Mutations in a nanobody designed against HrpV

The target is the type III secretion protein HrpV from Pseudomonas: MEKHAFYTQLLAGQAATWSIAEGVCFASCREHLEWGMALRIQRGVLTREQTRQILARRFTDAERYQNYLLSLDPRCGFAIWHALPTLSESVKSLDGIQQQQLVLAGLESLTE

The starting nanobody, numbered sequentially along its chain, is: EVQLVESGGGLVQAGGSLRLSCVASGISIADNLMAWYRQPPGNERDWVATIFDEYTVYADSVKGRFTVSRDNAKNTLYLQMNSLEPEDTATYYCWDYDNDIWGQGTLVTVSS

The predicted pose of the binder on its target:
């Protein structure tokens, strides 16, 4: 599934997954009854230091990442979730959310 | 035989406090990414907090009220819960991400 097809399904409230690298994907999912987009990183993909740096960024820059929910998922490993934008400017807003998820994860090179 | 055992749950009135413990045996948790989850009655498990090294991250619903900590000498993970609300009622589980091991849970009931 490609980026534009993923965004179409995501905005339609439908389940979708878009793999961007081995063990790294974007997925549509619900957190606390709210629909959104998660960056998911399988167990074993990140080194111990990379994981530490994600937590360090989220901890030290809490204001910047306040709407990004960082969690561990037993099936998918590490996840960074954000709700869909509430306004109609969906594609640009989704790109911005995606970029911030990648920056928090230290994986921004995957969008080159 | 490897296990995590949670304790410290119970019945508490709204506004009260509890401290949960998670004691590990058969493994060391000192260098591991550890997390607390909770499962409200009839619902899925929700992430609560994560600790790795000196970094801690919290779900927005508990931030400022809950504190995760760890005593490596006692091989024990803690969750200090303050200003408890009825929606905090759940079974609380500790999880060792590195070993993919869950505890059996401890029930917290918050009455109004």
């Amino acid at each position: 599934m490609e980026k534009h097809a993923f965004y179409t399904q995501l905005l339609a409230g439908q389940a979708a997954t878009w793999s961007i690298a081995e063990g790294v994907c974007f997925a549509s999912c619900r957190e606390h009854l709210e629909w959104g987009m998660a960056l998911r990183i399988q167990r074993g993909v990140l080194t111990r230091e990379q994981t530490r740096q994600i937590l360090a960024r989220r901890f030290t820059d809490a204001e910047r990442y306040q709407n990004y929910l960082l969690s561990l998922d037993p099936r998918c490993g590490f996840a960074i979730w954000h709700a869909l934008p509430t306004l109609s400017e969906s594609v640009k807003s989704l790109d911005g959310i995606q970029q911030q998820q990648l920056v928090l994860a230290g994986l921004e090179s995957l969008t080159e | 035989e490897v296990q995590l055992v949670e304790s410290g749950g119970g019945l508490v009135q709204a506004g009260g406090s509890l401290r949960l413990s998670c004691v590990a045996s058969g493994i060391s948790i000192a260098d591991n990414l550890m997390a607390w989850y909770r499962q409200p009655p009839g619902n899925e498990r929700d992430w609560v907090a994560t600790i790795f090294d000196e970094y801690t991250v919290y779900a927005d619903s508990v931030k400022g009220r809950f504190t995760v900590s760890r005593d490596n000498a006692k091989n024990t993970l803690y969750l200090q819960m303050n200003s408890l609300e009825p929606e905090d009622t759940a079974t609380y589980y500790c999880w060792d991400y590195d070993n993919d091991i869950w505890g059996q849970g401890t029930l917290v009931t918050v009455s109004s």

All structures and binding effects are computed rather than measured, and experiments could show otherwise.

Step 1 introduces Leu33Asp in CDR1 and Val57Tyr in CDR2, and is predicted to weaken binding relative to the starting design, which remains the reference. Originally, Leu33 rests against target Leu55 and Leu72, and Val57 against target Arg58 and Leu70. The variant cannot be placed reliably, perhaps because it brings charge and bulk to a largely nonpolar surface.

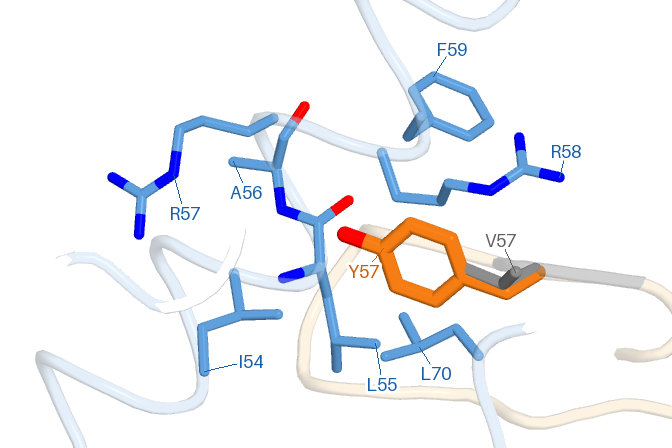
Val57Tyr overlaid on the earlier pose near target Arg58 and Leu70, with the old side chain gray, the new one orange and target residues blue. Dashes in these pictures mark polar contacts in a single prediction; the description keeps to bonds found in a majority of the models.

Step 2 pairs Tyr55Phe in CDR2 with Asp100Glu in CDR3, leaving predicted binding about the same. Phe55 keeps the tyrosine's contacts with target Ala56 and Phe59 but loses Arg52 and Leu55. Glu100 adds a salt bridge to target Arg43, while binder Tyr97 lets go of that arginine. Gains and losses may cancel, and neither mutation is kept.

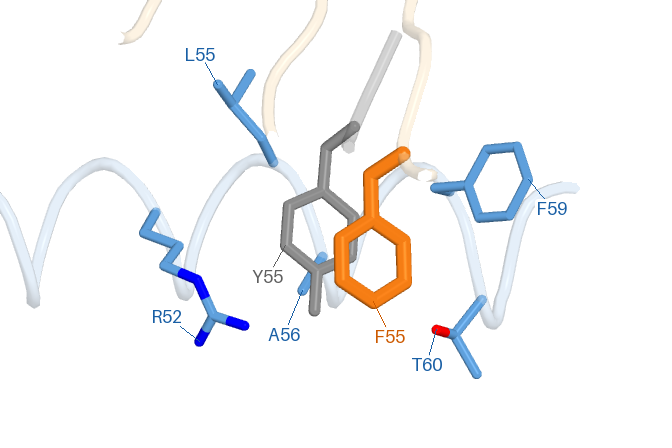
Tyr55Phe beside target Arg52, Leu55, Ala56 and Phe59.

In step 3, Leu33Thr and Ala35Phe in CDR1 are predicted to weaken binding. No dependable arrangement emerges. Threonine offers target Leu55 and Leu72 less nonpolar surface than leucine does, and a ring may not fit where alanine only grazes target Leu72.

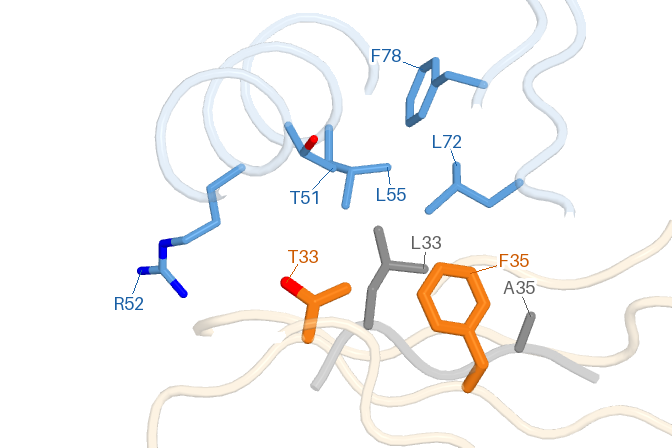
Leu33Thr and Ala35Phe near target Leu55 and Leu72.

Step 4 combines Asn32Leu in CDR1 with Val57Ala, and predicted binding weakens. The pose becomes uncertain. Asn32 only brushes target Arg48, whereas Val57 lies against target Arg58 and Leu70, so trimming the valine is a plausible but unproven cause.

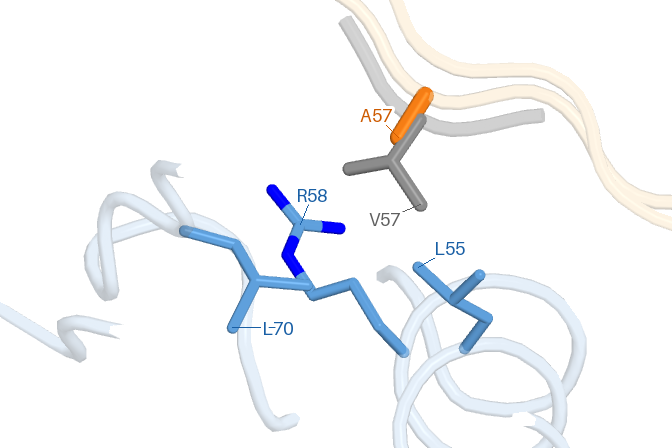
Val57Ala with target Leu55, Arg58 and Leu70.

Tyr55Lys and the CDR3 mutation Tyr97Phe, in step 5, are predicted to weaken binding. The variant has no well-defined position on the target. Lysine replaces a ring that covers target Arg52, Leu55, Ala56 and Phe59, and its charge may be repelled by the arginine. Phe97 removes only the hydroxyl from a residue contacting target Arg43 and Leu72.

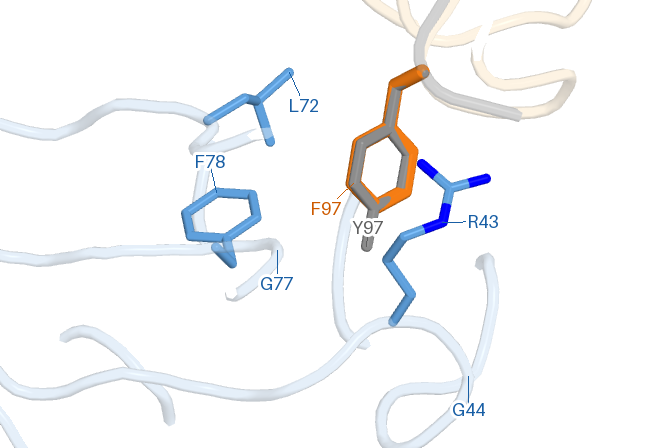
Tyr97Phe overlaid on the earlier pose, near target Arg43 and Leu72.

Step 6 tests Leu33Met alone, with little change in predicted binding. The flexible, nonpolar methionine retains target Leu55 and Leu72 and also reaches Thr51, while binder Tyr97 loses its packing against target Arg43. The reference stays unchanged.

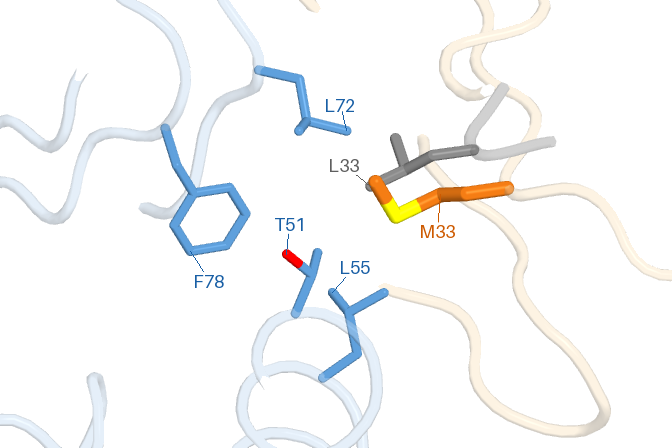
Leu33Met among target Thr51, Leu55 and Leu72.

In step 7, Asp31Trp in CDR1 is predicted to strengthen binding and becomes the reference. Both residues make a backbone hydrogen bond to target Arg48, so the local contact does not explain the gain. The pose shifts, however. Binder Leu33 and Ala35 now meet target Pro74, and framework Tyr37 trades its hydrogen bond to the target's Leu72 backbone for one to Asp73. Binder Trp47 leaves target Leu70, and binder Asp53 loses its salt bridge to target Arg52. The benefit may lie in this new seating.

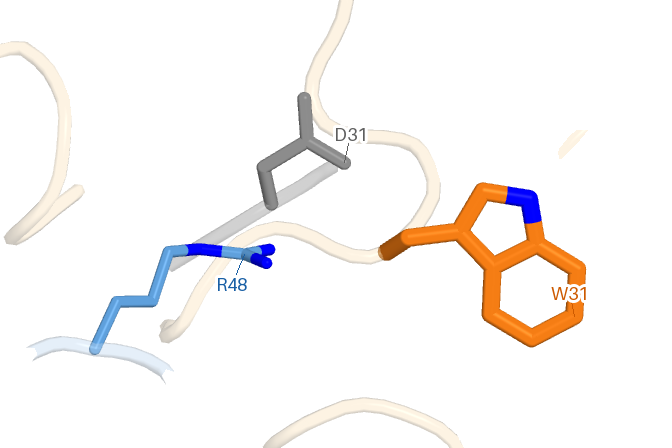
Asp31Trp beside target Arg48.

Step 8 introduces Leu33Arg and Tyr55Lys, which are predicted to weaken binding sharply. No convincing complex forms in the model. The mutations replace nonpolar contact with target Pro74 and the Arg52 to Phe59 stretch with two positive charges, probably a poor match for an arginine-rich site.

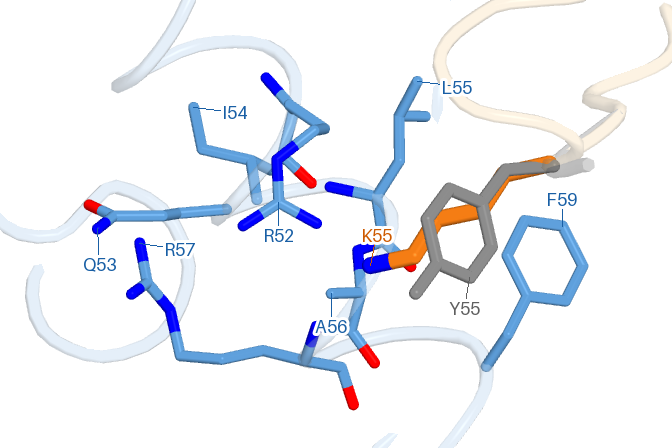
Tyr55Lys overlaid on the earlier pose, near target Arg52, Leu55, Ala56 and Phe59.

For step 9, Tyr55Phe with Trp95Phe in CDR3, the prediction is weaker binding. The placement is unreliable. Phe55 preserves the ring facing the target helix, while Phe95 shrinks a side chain that spans target Arg43, Pro74 and Arg75. Reduced coverage of these loop residues could account for the loss.

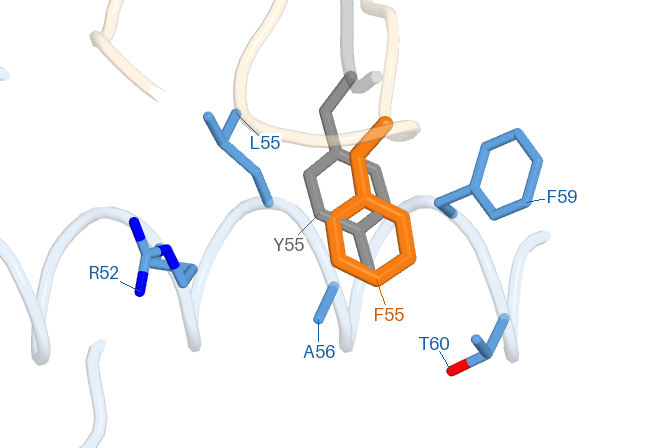
Tyr55Phe facing target Arg52, Leu55, Ala56 and Phe59.

Step 10 makes three CDR2 mutations, Thr50Pro, Tyr55Phe and Tyr58Phe, and is predicted to weaken binding. The pose is unresolved. Thr50 touches target Leu72 and hydrogen bonds to its backbone, a bond proline cannot donate. That seems a likelier cause than the lost hydroxyls, especially as Tyr58 only skims target Leu70.

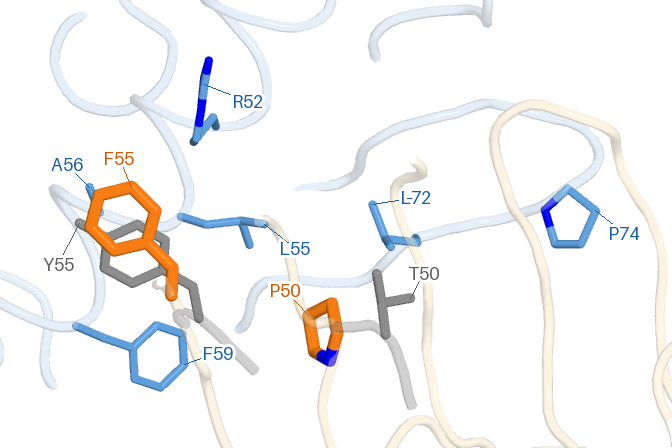
Tyr55Phe and Thr50Pro with target Arg52, Leu55, Phe59 and Leu72.

Together, Leu33Met, Phe52Leu and Asp100Glu in step 11 are predicted to strengthen binding, and all three enter the reference. In CDR2, Leu52 preserves the phenylalanine's contacts with target Arg48, Thr51, Arg52 and Leu55. Met33 gives up target Pro74 for light contact with Arg48 and Leu72. The longer Glu100 turns a marginal contact with target Arg43 into a salt bridge. Their contributions cannot be separated.

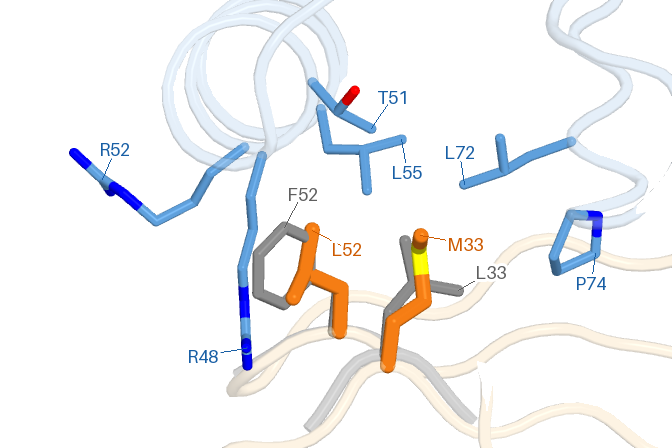
Phe52Leu and Leu33Met near target Arg48, Thr51, Arg52, Leu55 and Leu72.

Step 12 applies Asn32Asp, Tyr55Glu and Tyr97Leu, and predicted binding weakens greatly. The model finds no trustworthy pose. Glu55 removes the ring from target Leu55, Ala56 and Phe59, Leu97 replaces another against target Pro74, and Asp32 adds charge near target Arg48. Any attraction to the arginines appears insufficient to compensate.

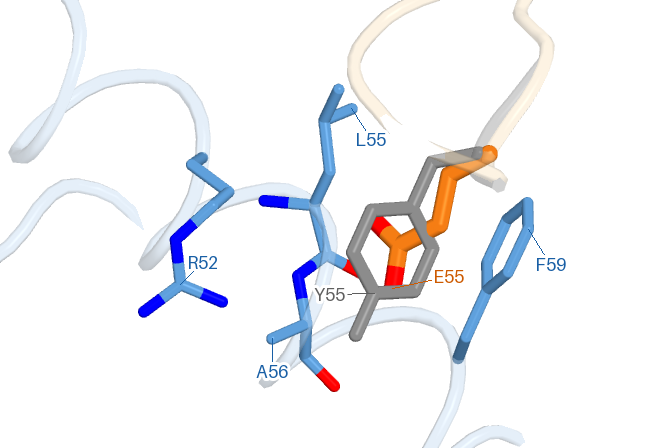
Tyr55Glu overlaid on the earlier pose, beside target Arg52, Leu55, Ala56 and Phe59.

In step 13, Tyr55Phe alone leaves predicted binding essentially unchanged and is not retained. Phenylalanine keeps the contacts with target Arg52, Leu55, Ala56 and Phe59, and binder Asp53 gains a salt bridge to target Arg48. The hydroxyl appears dispensable, which points to the accompanying mutations in steps 9 and 10.

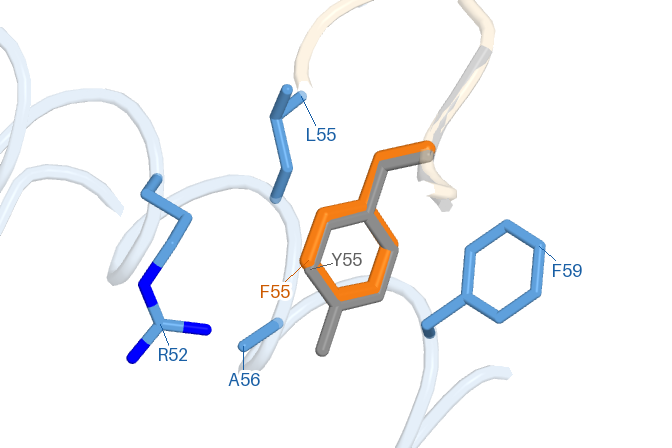
Tyr55Phe against target Arg52, Leu55, Ala56 and Phe59.

Step 14, with Asn32Asp, Thr50Glu and Val57Glu, is predicted to weaken binding substantially. The binder's position becomes uncertain. Asn32 is peripheral, but Thr50 meets target Leu72 and Val57 now meets target Leu55 and Leu70. Burying carboxylates against these leucines would probably cost hydration with little in return.

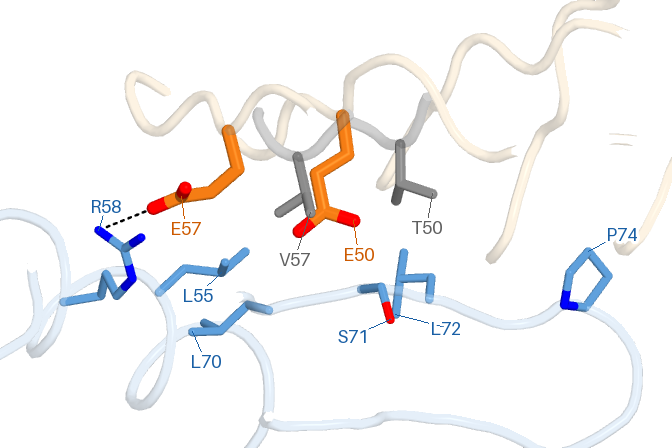
Val57Glu and Thr50Glu near target Leu55, Leu70 and Leu72.

Tyr55Asp, the sole mutation in step 15, is predicted to weaken binding severely. No reliable pose remains. A short, charged side chain cannot cover target Leu55, Ala56 and Phe59, even if Arg52 attracts it. Set against the tolerated phenylalanine, this suggests that the position needs a broad nonpolar face.

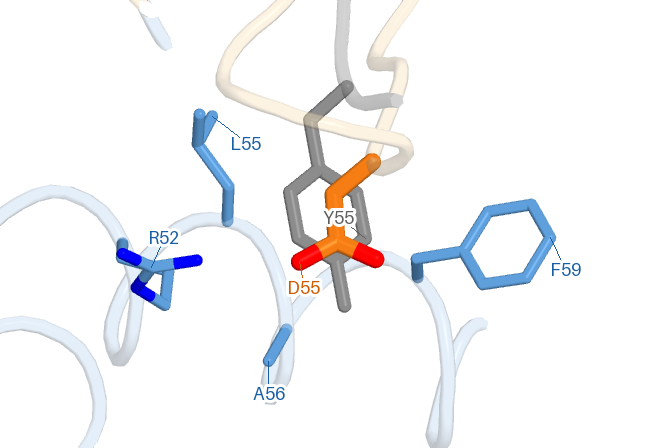
Tyr55Asp opposite target Arg52, Leu55, Ala56 and Phe59.

Step 16 combines Thr50Phe, Tyr58Asp and Tyr97Phe, and is predicted to weaken binding by a large margin. Phe50 touches target Leu55 and Leu72 but lacks threonine's hydrogen bond. Asp58 loses the faint contact with target Leu70, and Phe97 adds target Leu72 to Pro74. Binder Tyr37 abandons target Asp73 and Arg75 and returns to the Leu72 backbone. Several framework contacts thus resemble the starting design's, suggesting that the seating from step 7 is partly undone.

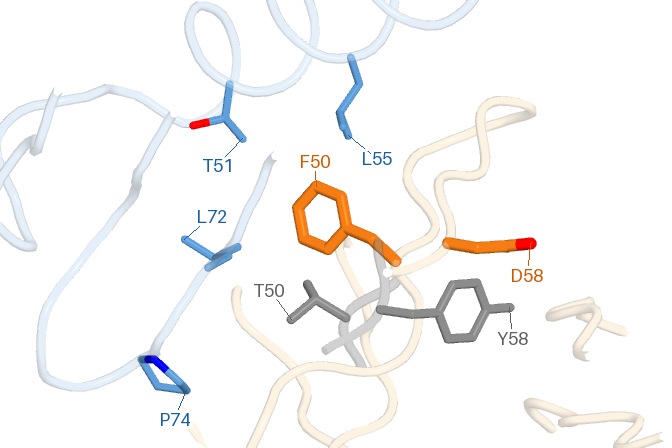
Thr50Phe and Tyr58Asp with target Leu55, Leu72 and Pro74.

In step 17, Asn32Leu and the CDR3 mutation Asp98Asn are predicted to strengthen binding, and the pair is carried forward. Leu32, like asparagine, only brushes target Arg48, and neutral Asn98 loses the salt bridge to it. Binder Asp53 takes up a bridge to that arginine, and framework Asp60 gains a hydrogen bond to the target's His32 backbone. The mutated residues' own contacts do not explain the gain.

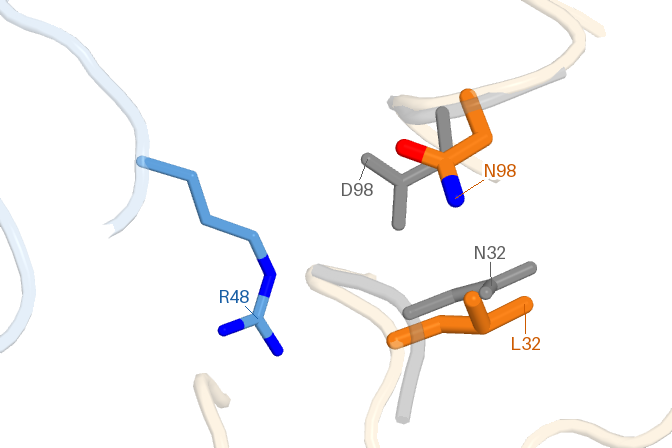
Asp98Asn and Asn32Leu near target Arg48.

Step 18 introduces Tyr97Ser and the reversion Asn98Asp, which are predicted to strengthen binding and form the new reference. The small serine still touches target Pro74, so a ring seems unnecessary there. Asp98 restores the salt bridge to target Arg48. Since step 17 improves while losing that bridge, it cannot simply be given the credit.

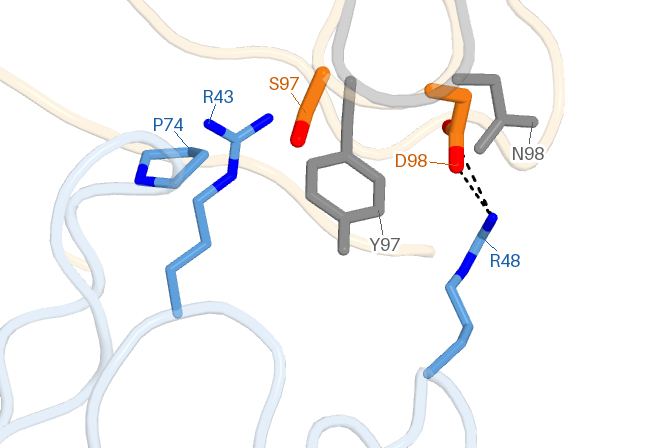
Tyr97Ser and Asn98Asp with target Arg43, Arg48 and Pro74.

This design is the best overall, with a confidently modelled interface and much stronger predicted binding than the start. It carries Asp31Trp, Asn32Leu, Leu33Met, Phe52Leu, Tyr97Ser and Asp100Glu: EVQLVESGGGLVQAGGSLRLSCVASGISIAWLMMAWYRQPPGNERDWVATILDEYTVYADSVKGRFTVSRDNAKNTLYLQMNSLEPEDTATYYCWDSDNEIWGQGTLVTVSS

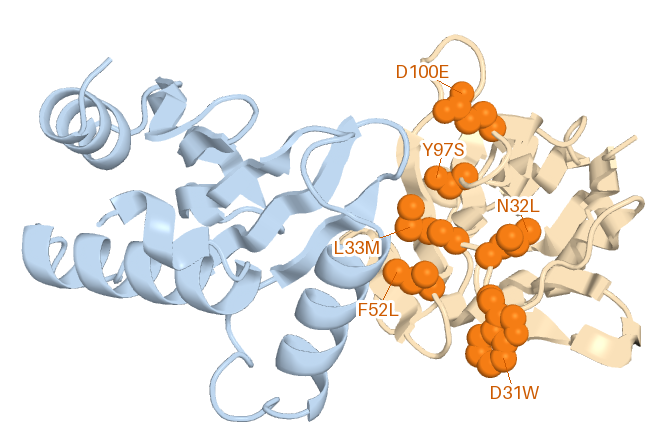
The final complex, with the target pale blue, the binder pale orange and side chains that differ from the start as orange spheres.

The predictions favor nonpolar coverage of the target helix from Arg48 to Phe59. Binder position 55 suits tyrosine or phenylalanine, leucine suffices at 52, and Val57 bridges to the target's Leu70 strand. Along target Leu72 to Arg75, they favor leucine or methionine at binder position 33, a small Ala35, hydrogen bonding from Thr50 and Tyr37, and broad aromatic contact from Trp47, Trp95 and Trp102. Tryptophan at binder position 31 is the only mutation predicted to help on its own, and serine is compatible with position 97.

Acidic residues fit where they can pair with a target arginine, as binder Asp98 does with Arg48, though no individual salt bridge is shown to be essential. The predictions most clearly disfavor replacing the ring at binder position 55 with a charged side chain. They also argue against charge at 33, 50 or 57, proline or a bulky ring at 50, and resizing Ala35, Val57 or Trp95, although those changes are tested only in combination.